# An antibody Fv against a DUF4287 domain-containing protein

The target was a DUF4287 domain-containing protein, or possibly one domain of it, with this sequence: MSFQAYLDNIQTKTGKTPADFRTLAAKKGLAGPKGLLPGIKAGDVIAWLKQDFDLGHGHSMAIVALLKGMKKEGDK

The starting antibody Fv was: VH: QVQLVQSGAEVKKPGSSVKVSCKASGGDFSRSAIHWVRQAPGQGLEYLGYIRVYTGRTNYNEKFKGRVTITADKSTSTAYMELSSLRSEDTAVYYCARTDNTKSGYTDFYWGQGTMVTVSS VL: DVVMTQSPLSLPVTLGQPASISCRSSQSLDDMFGEADLYWFQQRPGQSPRRLIYKVSNRFSGVPDRFSGSGSGTDFTLKISRVEAEDVGVYYCMQEDFSMLTFGQGTKLEIK

A model of the two together, with the target as the first chain:
Amino acid sequence: MSFQAYLDNIQTKTGKTPADFRTLAAKKGLAGPKGLLPGIKAGDVIAWLKQDFDLGHGHSMAIVALLKGMKKEGDK
Amino acid sequence: QVQLVQSGAEVKKPGSSVKVSCKASGGDFSRSAIHWVRQAPGQGLEYLGYIRVYTGRTNYNEKFKGRVTITADKSTSTAYMELSSLRSEDTAVYYCARTDNTKSGYTDFYWGQGTMVTVSS
Amino acid sequence: DVVMTQSPLSLPVTLGQPASISCRSSQSLDDMFGEADLYWFQQRPGQSPRRLIYKVSNRFSGVPDRFSGSGSGTDFTLKISRVEAEDVGVYYCMQEDFSMLTFGQGTKLEIK
């Protein structure tokens, strides 16, 4: 499954776009334009995503990769 | 540390409803999900659905949509599962299970002791 | 929908010998990072299920090291290096997806 397919599945299940997750993560003090904020670990983001959106580990890691700038919309 | 204690055994007639409770202690109930799983005599585990306590979001196995309702009461740290329009094939032990997300990214998993529900005329 | 299929369904084992239980999914469970939300549970006679393994190969706290999990893709295995009398029961694999759970049909381990 491609990275974009993960993002599409997340949007189908949660109603949230990649841009929405960037905005929400910023509001939560978890991430900004340059990645995760100082002191924020992937586990903090994963816990937030499960609690608020029921994301499993793989889908949560996809959003972590998005927020860190390691992947973006349209990637394989 | 985390414990789940379920309500006692029930005997029900066909066409009625049953509501099983699952009281949690330990950990942070508001950050957990409560799942319901049943097991008919001599059979395997069958999933009913869950509630995410923080958001109140539920999702049900399609087989049980329209008959199952899962709720939670944060003030008493108790989850409930109600199954309506009971039939004899609903005779089973009903388990609650709790999942807690850890900061290390894995999910802790805990089971209740089970509640026997017998449906007979 | 994902179907989880276990084999064997019945596994008689001599005390002290190894046991191996297979779980196969109808679709790959691997995420894009090579990890899978694949769990194992033990249910002793007359008891509720007990947690054993999370994310394929990680033991939950308090689980003896004679239990180990492995696998990837569609093929997963639970091994018991030396079966003890207390290991009698039914073993289930399970996968989690968006908080929804799917169980295998179970493998009954018995002492012969």

The site was mostly helical. It included residues from Phe3 to Lys13 and from Gly43 to Ala62, with a loop at Asp54, Leu55 and Gly56. Antibody residues are marked VH or VL and numbered sequentially along each chain; unmarked residues are the target's. All structures were generated by a model, and all effects on binding were predicted from them rather than measured.

1. The first round changed VH Arg52 to Lys, VH Asn101 to Asp and VL Phe98 to His. The variant ranked far below the starting design and could not be placed reliably on the target. Originally, VH Arg52 had formed a salt bridge with Asp54, VH Asn101 had rested against Lys50, and VL Phe98 had lain among Ile10, Lys13, Leu55 and His59. Disturbing any of these could have been responsible.

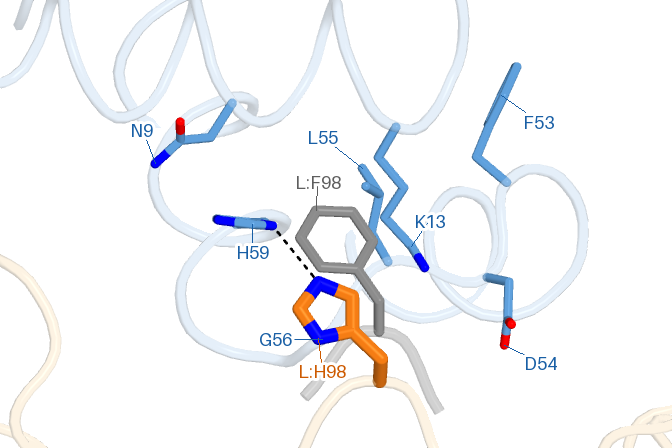
VL Phe98 to His near Lys13, Leu55 and His59, with the old side chain gray, the new one orange and target residues blue. Throughout, dashed lines are the polar contacts of just the one model drawn; the text goes by what most predictions agree on, which may be fewer bonds.

2. Mutating VL Glu35 to Gly and VL Ser99 to Gly left the ranking about the same, and the starting design was retained. Their respective hydrogen bonds to His57 and Asp54 disappeared. Such bonds may be worth little where water can take the place of a partner.

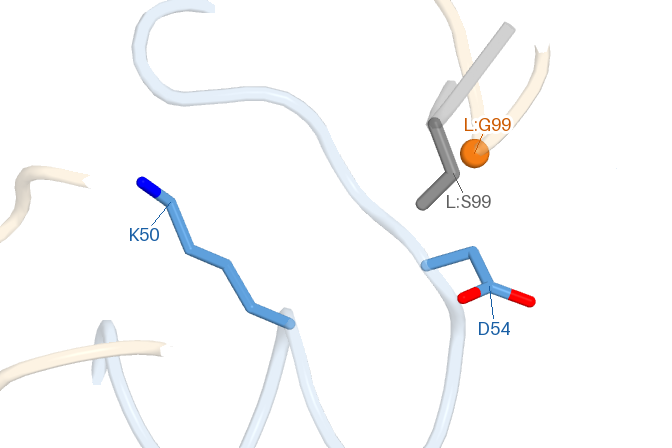
VL Ser99 to Gly, with target Lys50 and Asp54.

3. With VH Arg57 to Tyr and VH Gly105 to Thr, predicted binding weakened greatly, and no dependable binding mode emerged. VH Arg57 had paired with Asp54, hydrogen-bonded to the Asp52 backbone and leaned on Phe53. Tyrosine cannot supply its charge, although added bulk at VH 105, close to Ile46 and His57, may also have mattered.

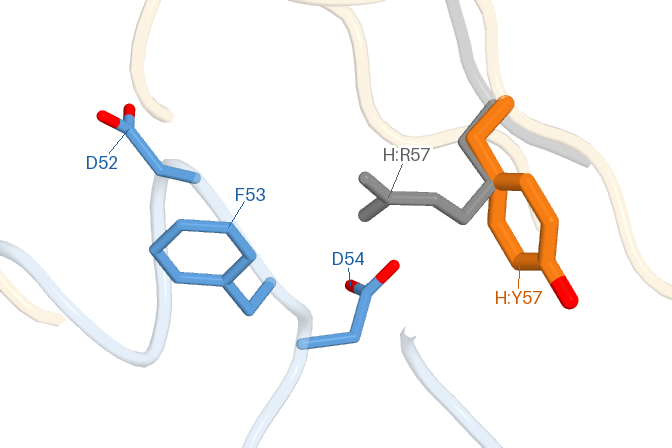
VH Arg57 to Tyr, overlaid on the earlier pose beside Asp52, Phe53 and Asp54.

4. The combination of VH Asn101 to Val, VH Thr107 to Glu and VL Glu35 to Ser ranked higher and became the best design so far. The valine lay against Ala47 as well as Lys50. VH Glu107 formed a salt bridge with Lys50, which threonine had only grazed, while VL 35 gave up its bond to His57. Charge pairing and nonpolar packing were both plausible sources of the gain.

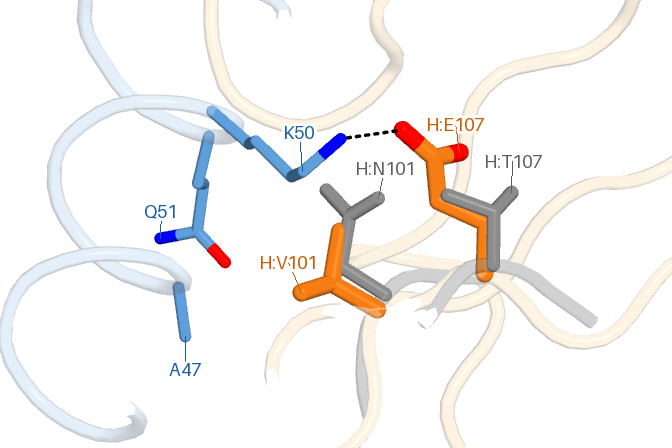
VH Asn101 to Val and VH Thr107 to Glu, with Ala47, Lys50 and Gln51.

5. VH Arg31 to Lys, VH Arg52 to Glu and VL Ser35 to Arg were together predicted to weaken binding sharply. The geometry of the complex became uncertain. VH Arg31 and VL Ser35 had made little or no contact, whereas VH Arg52 had touched Gln51 and paired with Asp54. Repulsion between the new glutamate and Asp54 was one possible cause.

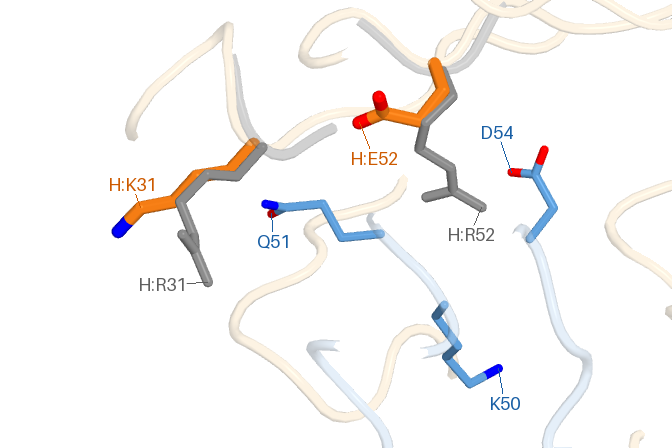
VH Arg52 to Glu and VH Arg31 to Lys, overlaid on the earlier pose near Lys50, Gln51 and Asp54.

6. Changing VH Arg57 to Lys and VL Ser99 to Gly made no appreciable difference to the modelled interaction, and the pair was not adopted. Lysine kept the salt bridge to Asp54 but lost arginine's contacts with Asp52 and Phe53, and glycine again dropped a hydrogen bond to Asp54. Positive charge thus seemed the main requirement at VH 57.

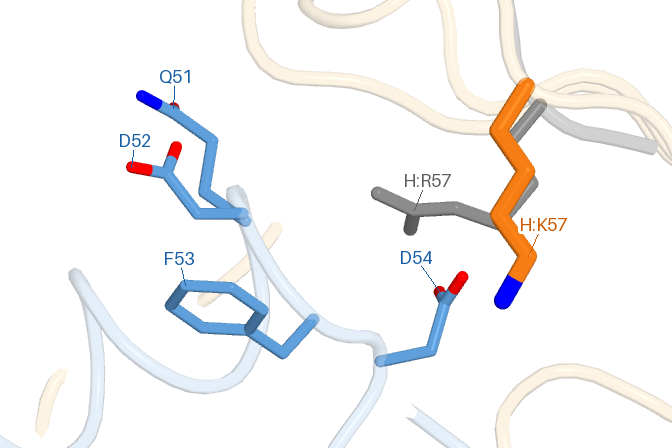
VH Arg57 to Lys beside target residues Gln51 through Asp54.

7. A variant carrying VL Phe33 to Trp, VL Asp37 to Leu and VL Phe98 to Leu ranked lower. Tryptophan reached Ala65 in addition to Met61, but VL Leu37 lost the hydrogen bond to the His57 backbone. VL Leu98 merely brushed Gly56 and His59, where phenylalanine had fitted against Ile10, Lys13, Leu55 and His59. These losses, with others elsewhere, probably outweighed the added contacts.

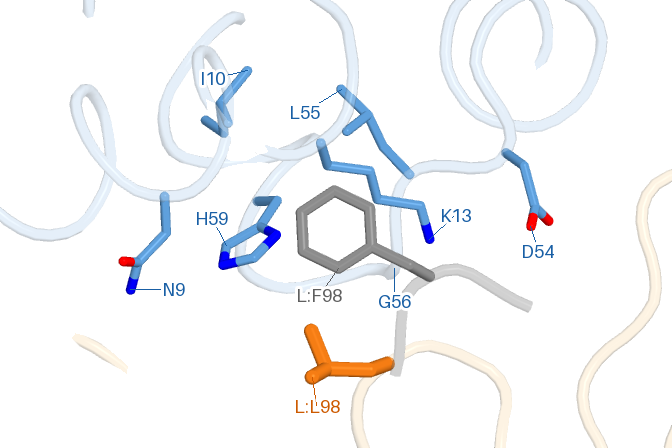
VL Phe98 to Leu among Ile10, Lys13, Leu55 and His59.

8. This round combined VH Arg52 to Gln, VH Tyr54 to His and VL Phe33 to Asp, and the result was expected to be a much weaker binder. Its position on the target was unresolved. Glutamine removed a charge that had faced Asp54, histidine altered a ring that had rested on Gln51, and aspartate was presumably a poor partner for nonpolar Met61.

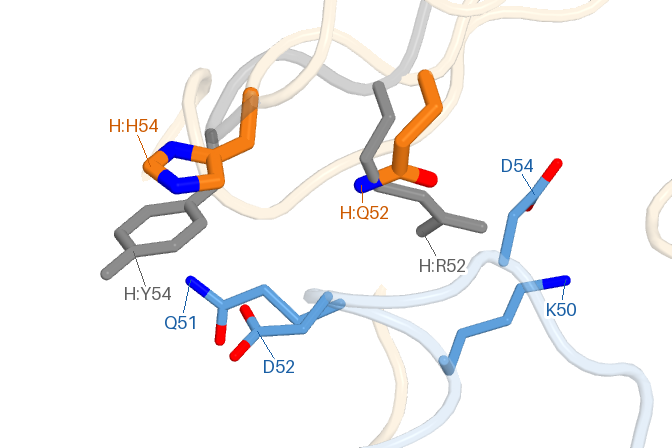
VH Arg52 to Gln and VH Tyr54 to His, with Lys50, Gln51, Asp52 and Asp54.

9. After VH Val101 to Asp and VH Gly105 to Asn, the modelled interaction got stronger, giving a new best design so far. Valine had offered only packing on Ala47 and Lys50; aspartate hydrogen-bonded to Gln51, and its backbone bonded to that of Ala47. VH Asn105 scarcely reached His57. The antibody also shifted, bringing VH Thr102 onto Gly43 and VH Thr55 onto Gln51 while VH Tyr50 and VH Arg52 lost their bonds to Asp54. The gain may have reflected this whole rearrangement.

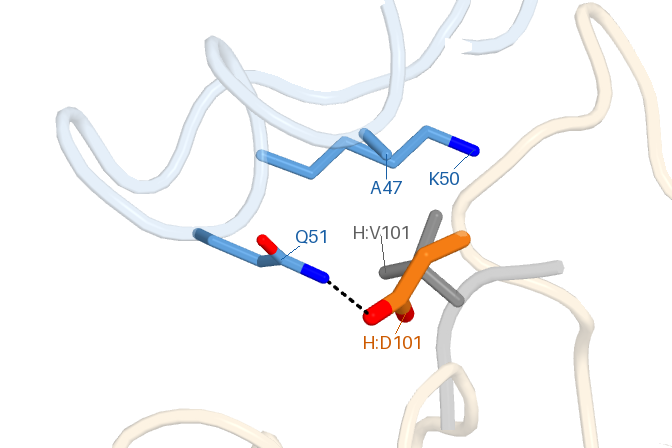
VH Val101 to Asp, with Ala47, Lys50 and Gln51.

10. VH Asp101 to Gly, VL Asp37 to Glu and VL Asp97 to Pro sent the ranking far lower, with no trustworthy structure to explain why. Glycine removed the side chain that had bonded to Gln51, and glutamate lengthened one that had bonded to His57. Proline, at a position hardly touching His59, might have distorted the loop carrying VL Phe98.

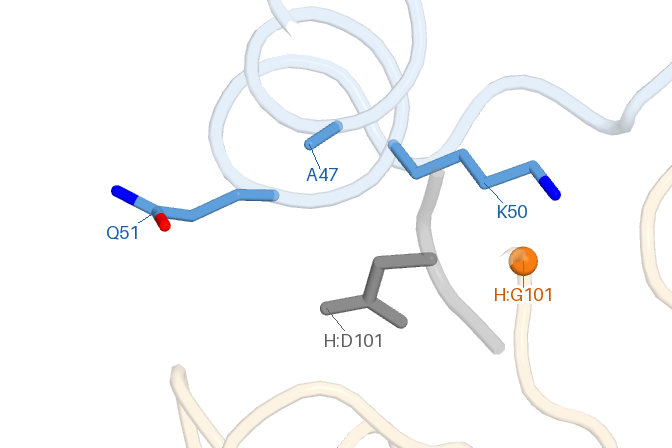
VH Asp101 to Gly near Ala47, Lys50 and Gln51.

11. The next mutations were VH Thr55 to His, VH Asn105 to Gly and VL Ser35 to Gly, and predicted binding became much weaker. Yet histidine added hydrogen bonds to Asp54 and the Gln51 backbone, and the VH Gly105 backbone bonded to His57. VL 35 still had no steady partner. Elsewhere, VH Asp101 traded its Gln51 bond for a salt bridge with Lys50, and VH Arg52 left Gln51 and approached the like-charged Lys50. These mixed changes did not clearly explain so large a fall.

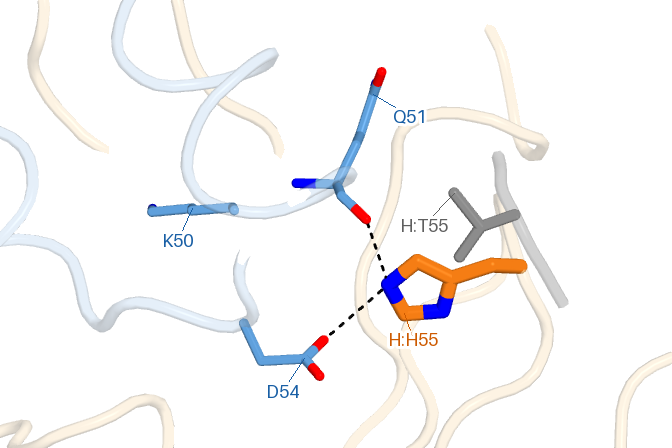
VH Thr55 to His, with Lys50, Gln51 and Asp54.

12. VH Asp108 to Glu, VL Ser35 to Gly and VL Ser99 to Gly were predicted to strengthen binding, and all were carried forward. The first two positions had no lasting target contact before or after. VL 99 lost a hydrogen bond to the Leu55 backbone, while VH Arg52 gained one there and VH Thr55 bonded to the Gln51 backbone. The benefit therefore appeared to be indirect.

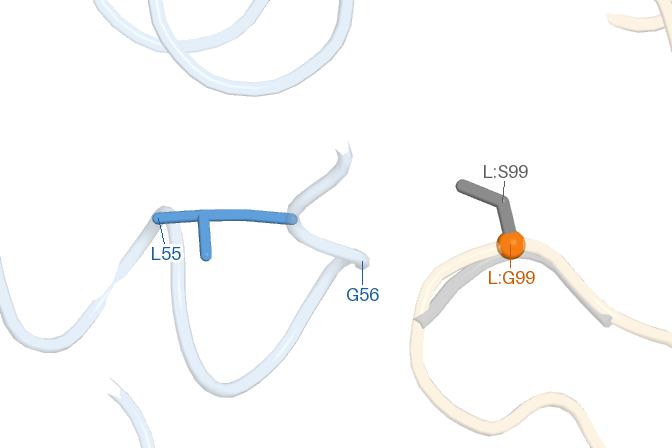
VL Ser99 to Gly beside Leu55 and Gly56.

13. Reverting VH Asp101 to Val and VH Asn105 to Gly weakened the modelled interaction. Valine lay against Ala47, Lys50 and Gln51 without the aspartate residue's hydrogen bonds, and VH 105 remained marginal. The antibody shifted, restoring the contact of VH Tyr50 with Asp54 but losing the bonds just gained by VH Arg52 and VH Thr55. This agreed with round 9, though again the two positions changed together.

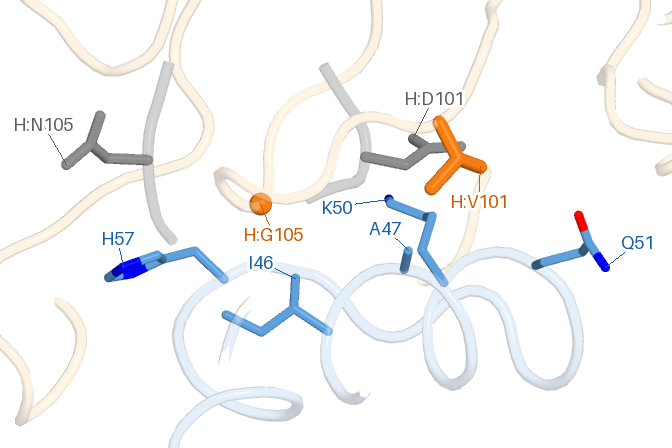
VH Asp101 to Val and VH Asn105 to Gly, with Ile46, Ala47, Lys50, Gln51 and His57.

14. With VH Tyr106 to Ala and VL Phe98 to Met, the design ranked far below the best design so far. Both positions kept their partners: His57 for the alanine, and Lys13, Leu55 and His59 for the methionine. Among other changes, the Asp54 salt bridge passed from VH Arg57 to VH Arg52. The aromatic rings may have covered these surfaces better, but the contacts alone did not account for the drop.

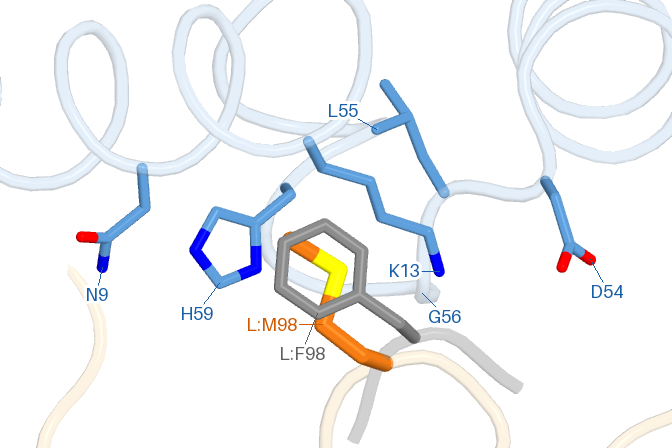
VL Phe98 to Met near Lys13, Leu55 and His59.

15. Introducing VH Arg57 to Tyr, VL Asp31 to Leu and VL Asp37 to Tyr was expected to give a far weaker binder, and the model settled on no clear arrangement. The two aspartates had only skimmed Tyr6 and His57. As in round 3, loss of the VH Arg57 salt bridge to Asp54 was a likely contributor, though the larger VL side chains could have caused crowding.

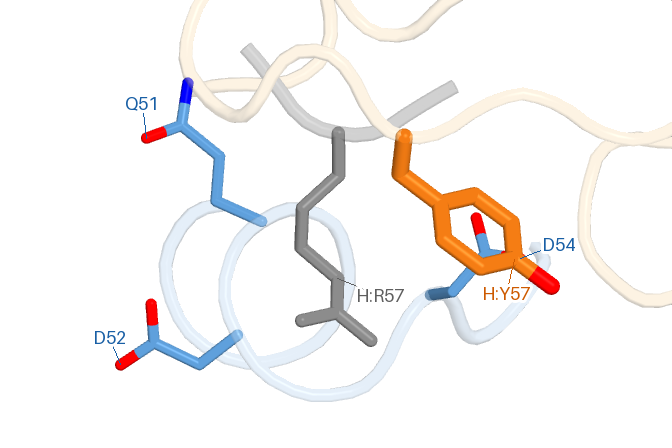
VH Arg57 to Tyr, with Gln51, Asp52 and Asp54.

16. VH Arg52 to Asp with VL Phe98 to Asn ranked much lower and left the binding mode in doubt. The arginine had lain along Lys50 and Gln51 and bonded to the Leu55 backbone, while the phenylalanine had covered Lys13, Leu55 and His59. Short polar side chains probably could fill neither role.

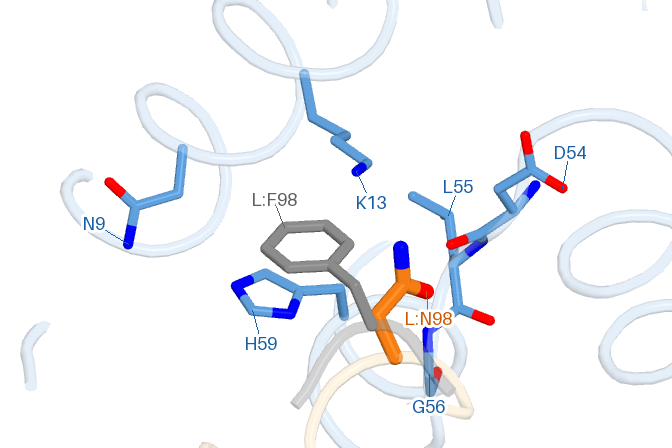
VL Phe98 to Asn, overlaid on the earlier pose near Lys13, Leu55 and His59.

17. Following VH Arg31 to Gly, VH Arg52 to Val and VL Phe98 to Tyr, predicted binding fell steeply, and no reliable complex was obtained. VH Arg31 had made only glancing contact with Asp44 and Gln51. Valine lacked the reach and hydrogen-bond donors of VH Arg52, and the tyrosine hydroxyl may have fitted poorly near Leu55.

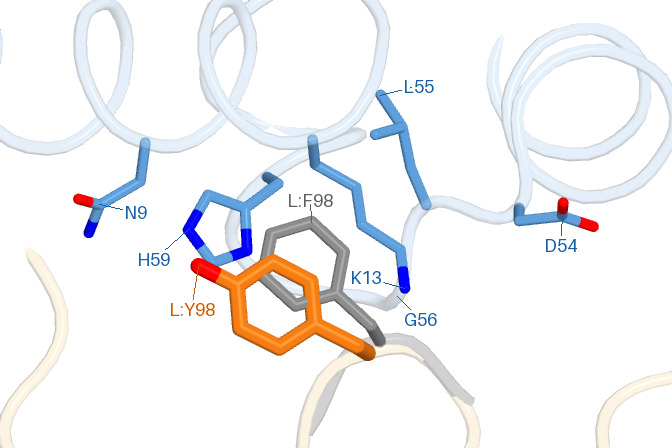
VL Phe98 to Tyr, overlaid on the earlier pose near Lys13, Leu55 and His59.

The best design overall came from round 12 and ranked far higher than the start, with a confidently modelled interface. Its net mutations were VH Asn101 to Asp, VH Gly105 to Asn, VH Thr107 to Glu, VH Asp108 to Glu, VL Glu35 to Gly and VL Ser99 to Gly.

Its sequence was: VH: QVQLVQSGAEVKKPGSSVKVSCKASGGDFSRSAIHWVRQAPGQGLEYLGYIRVYTGRTNYNEKFKGRVTITADKSTSTAYMELSSLRSEDTAVYYCARTDDTKSNYEEFYWGQGTMVTVSS VL: DVVMTQSPLSLPVTLGQPASISCRSSQSLDDMFGGADLYWFQQRPGQSPRRLIYKVSNRFSGVPDRFSGSGSGTDFTLKISRVEAEDVGVYYCMQEDFGMLTFGQGTKLEIK

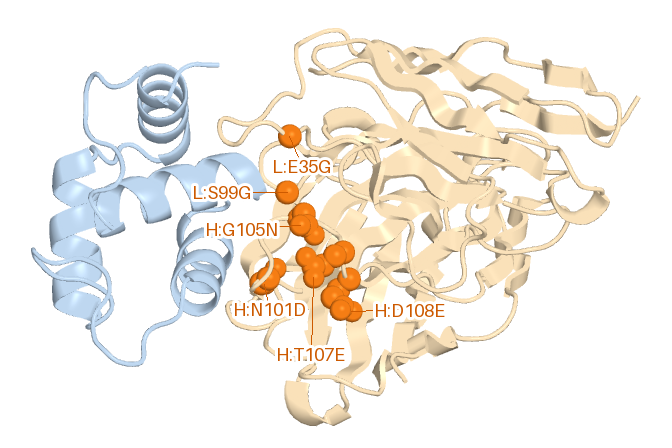
The whole final complex, with the target pale blue, the antibody pale orange and side chains that differ from the start as orange spheres.

The predictions favored a binder that met the stretch from Ala47 to Leu55 with polar groups. That meant a positive side chain at VH 57 for Asp54, arginine at VH 52 reaching the Leu55 backbone, and VH Asp101, paired with VH Asn105, engaging Ala47 and Gln51. VH Tyr54 and VH Thr55 also bordered Gln51. Elsewhere, the favored design used aromatic or nonpolar side chains: VL Phe98 against Lys13, Leu55 and His59, VH Tyr106 on His57, VL Phe33 on Met61, and the unvaried VL Met32 among Phe3, Tyr6 and Ala62. Glycine sufficed at VL 35 and VL 99. The predictions argued against replacing VH Arg52, VL Phe98 or VL Asp37, or removing the charge at VH 57, although each of these was tested only alongside other mutations.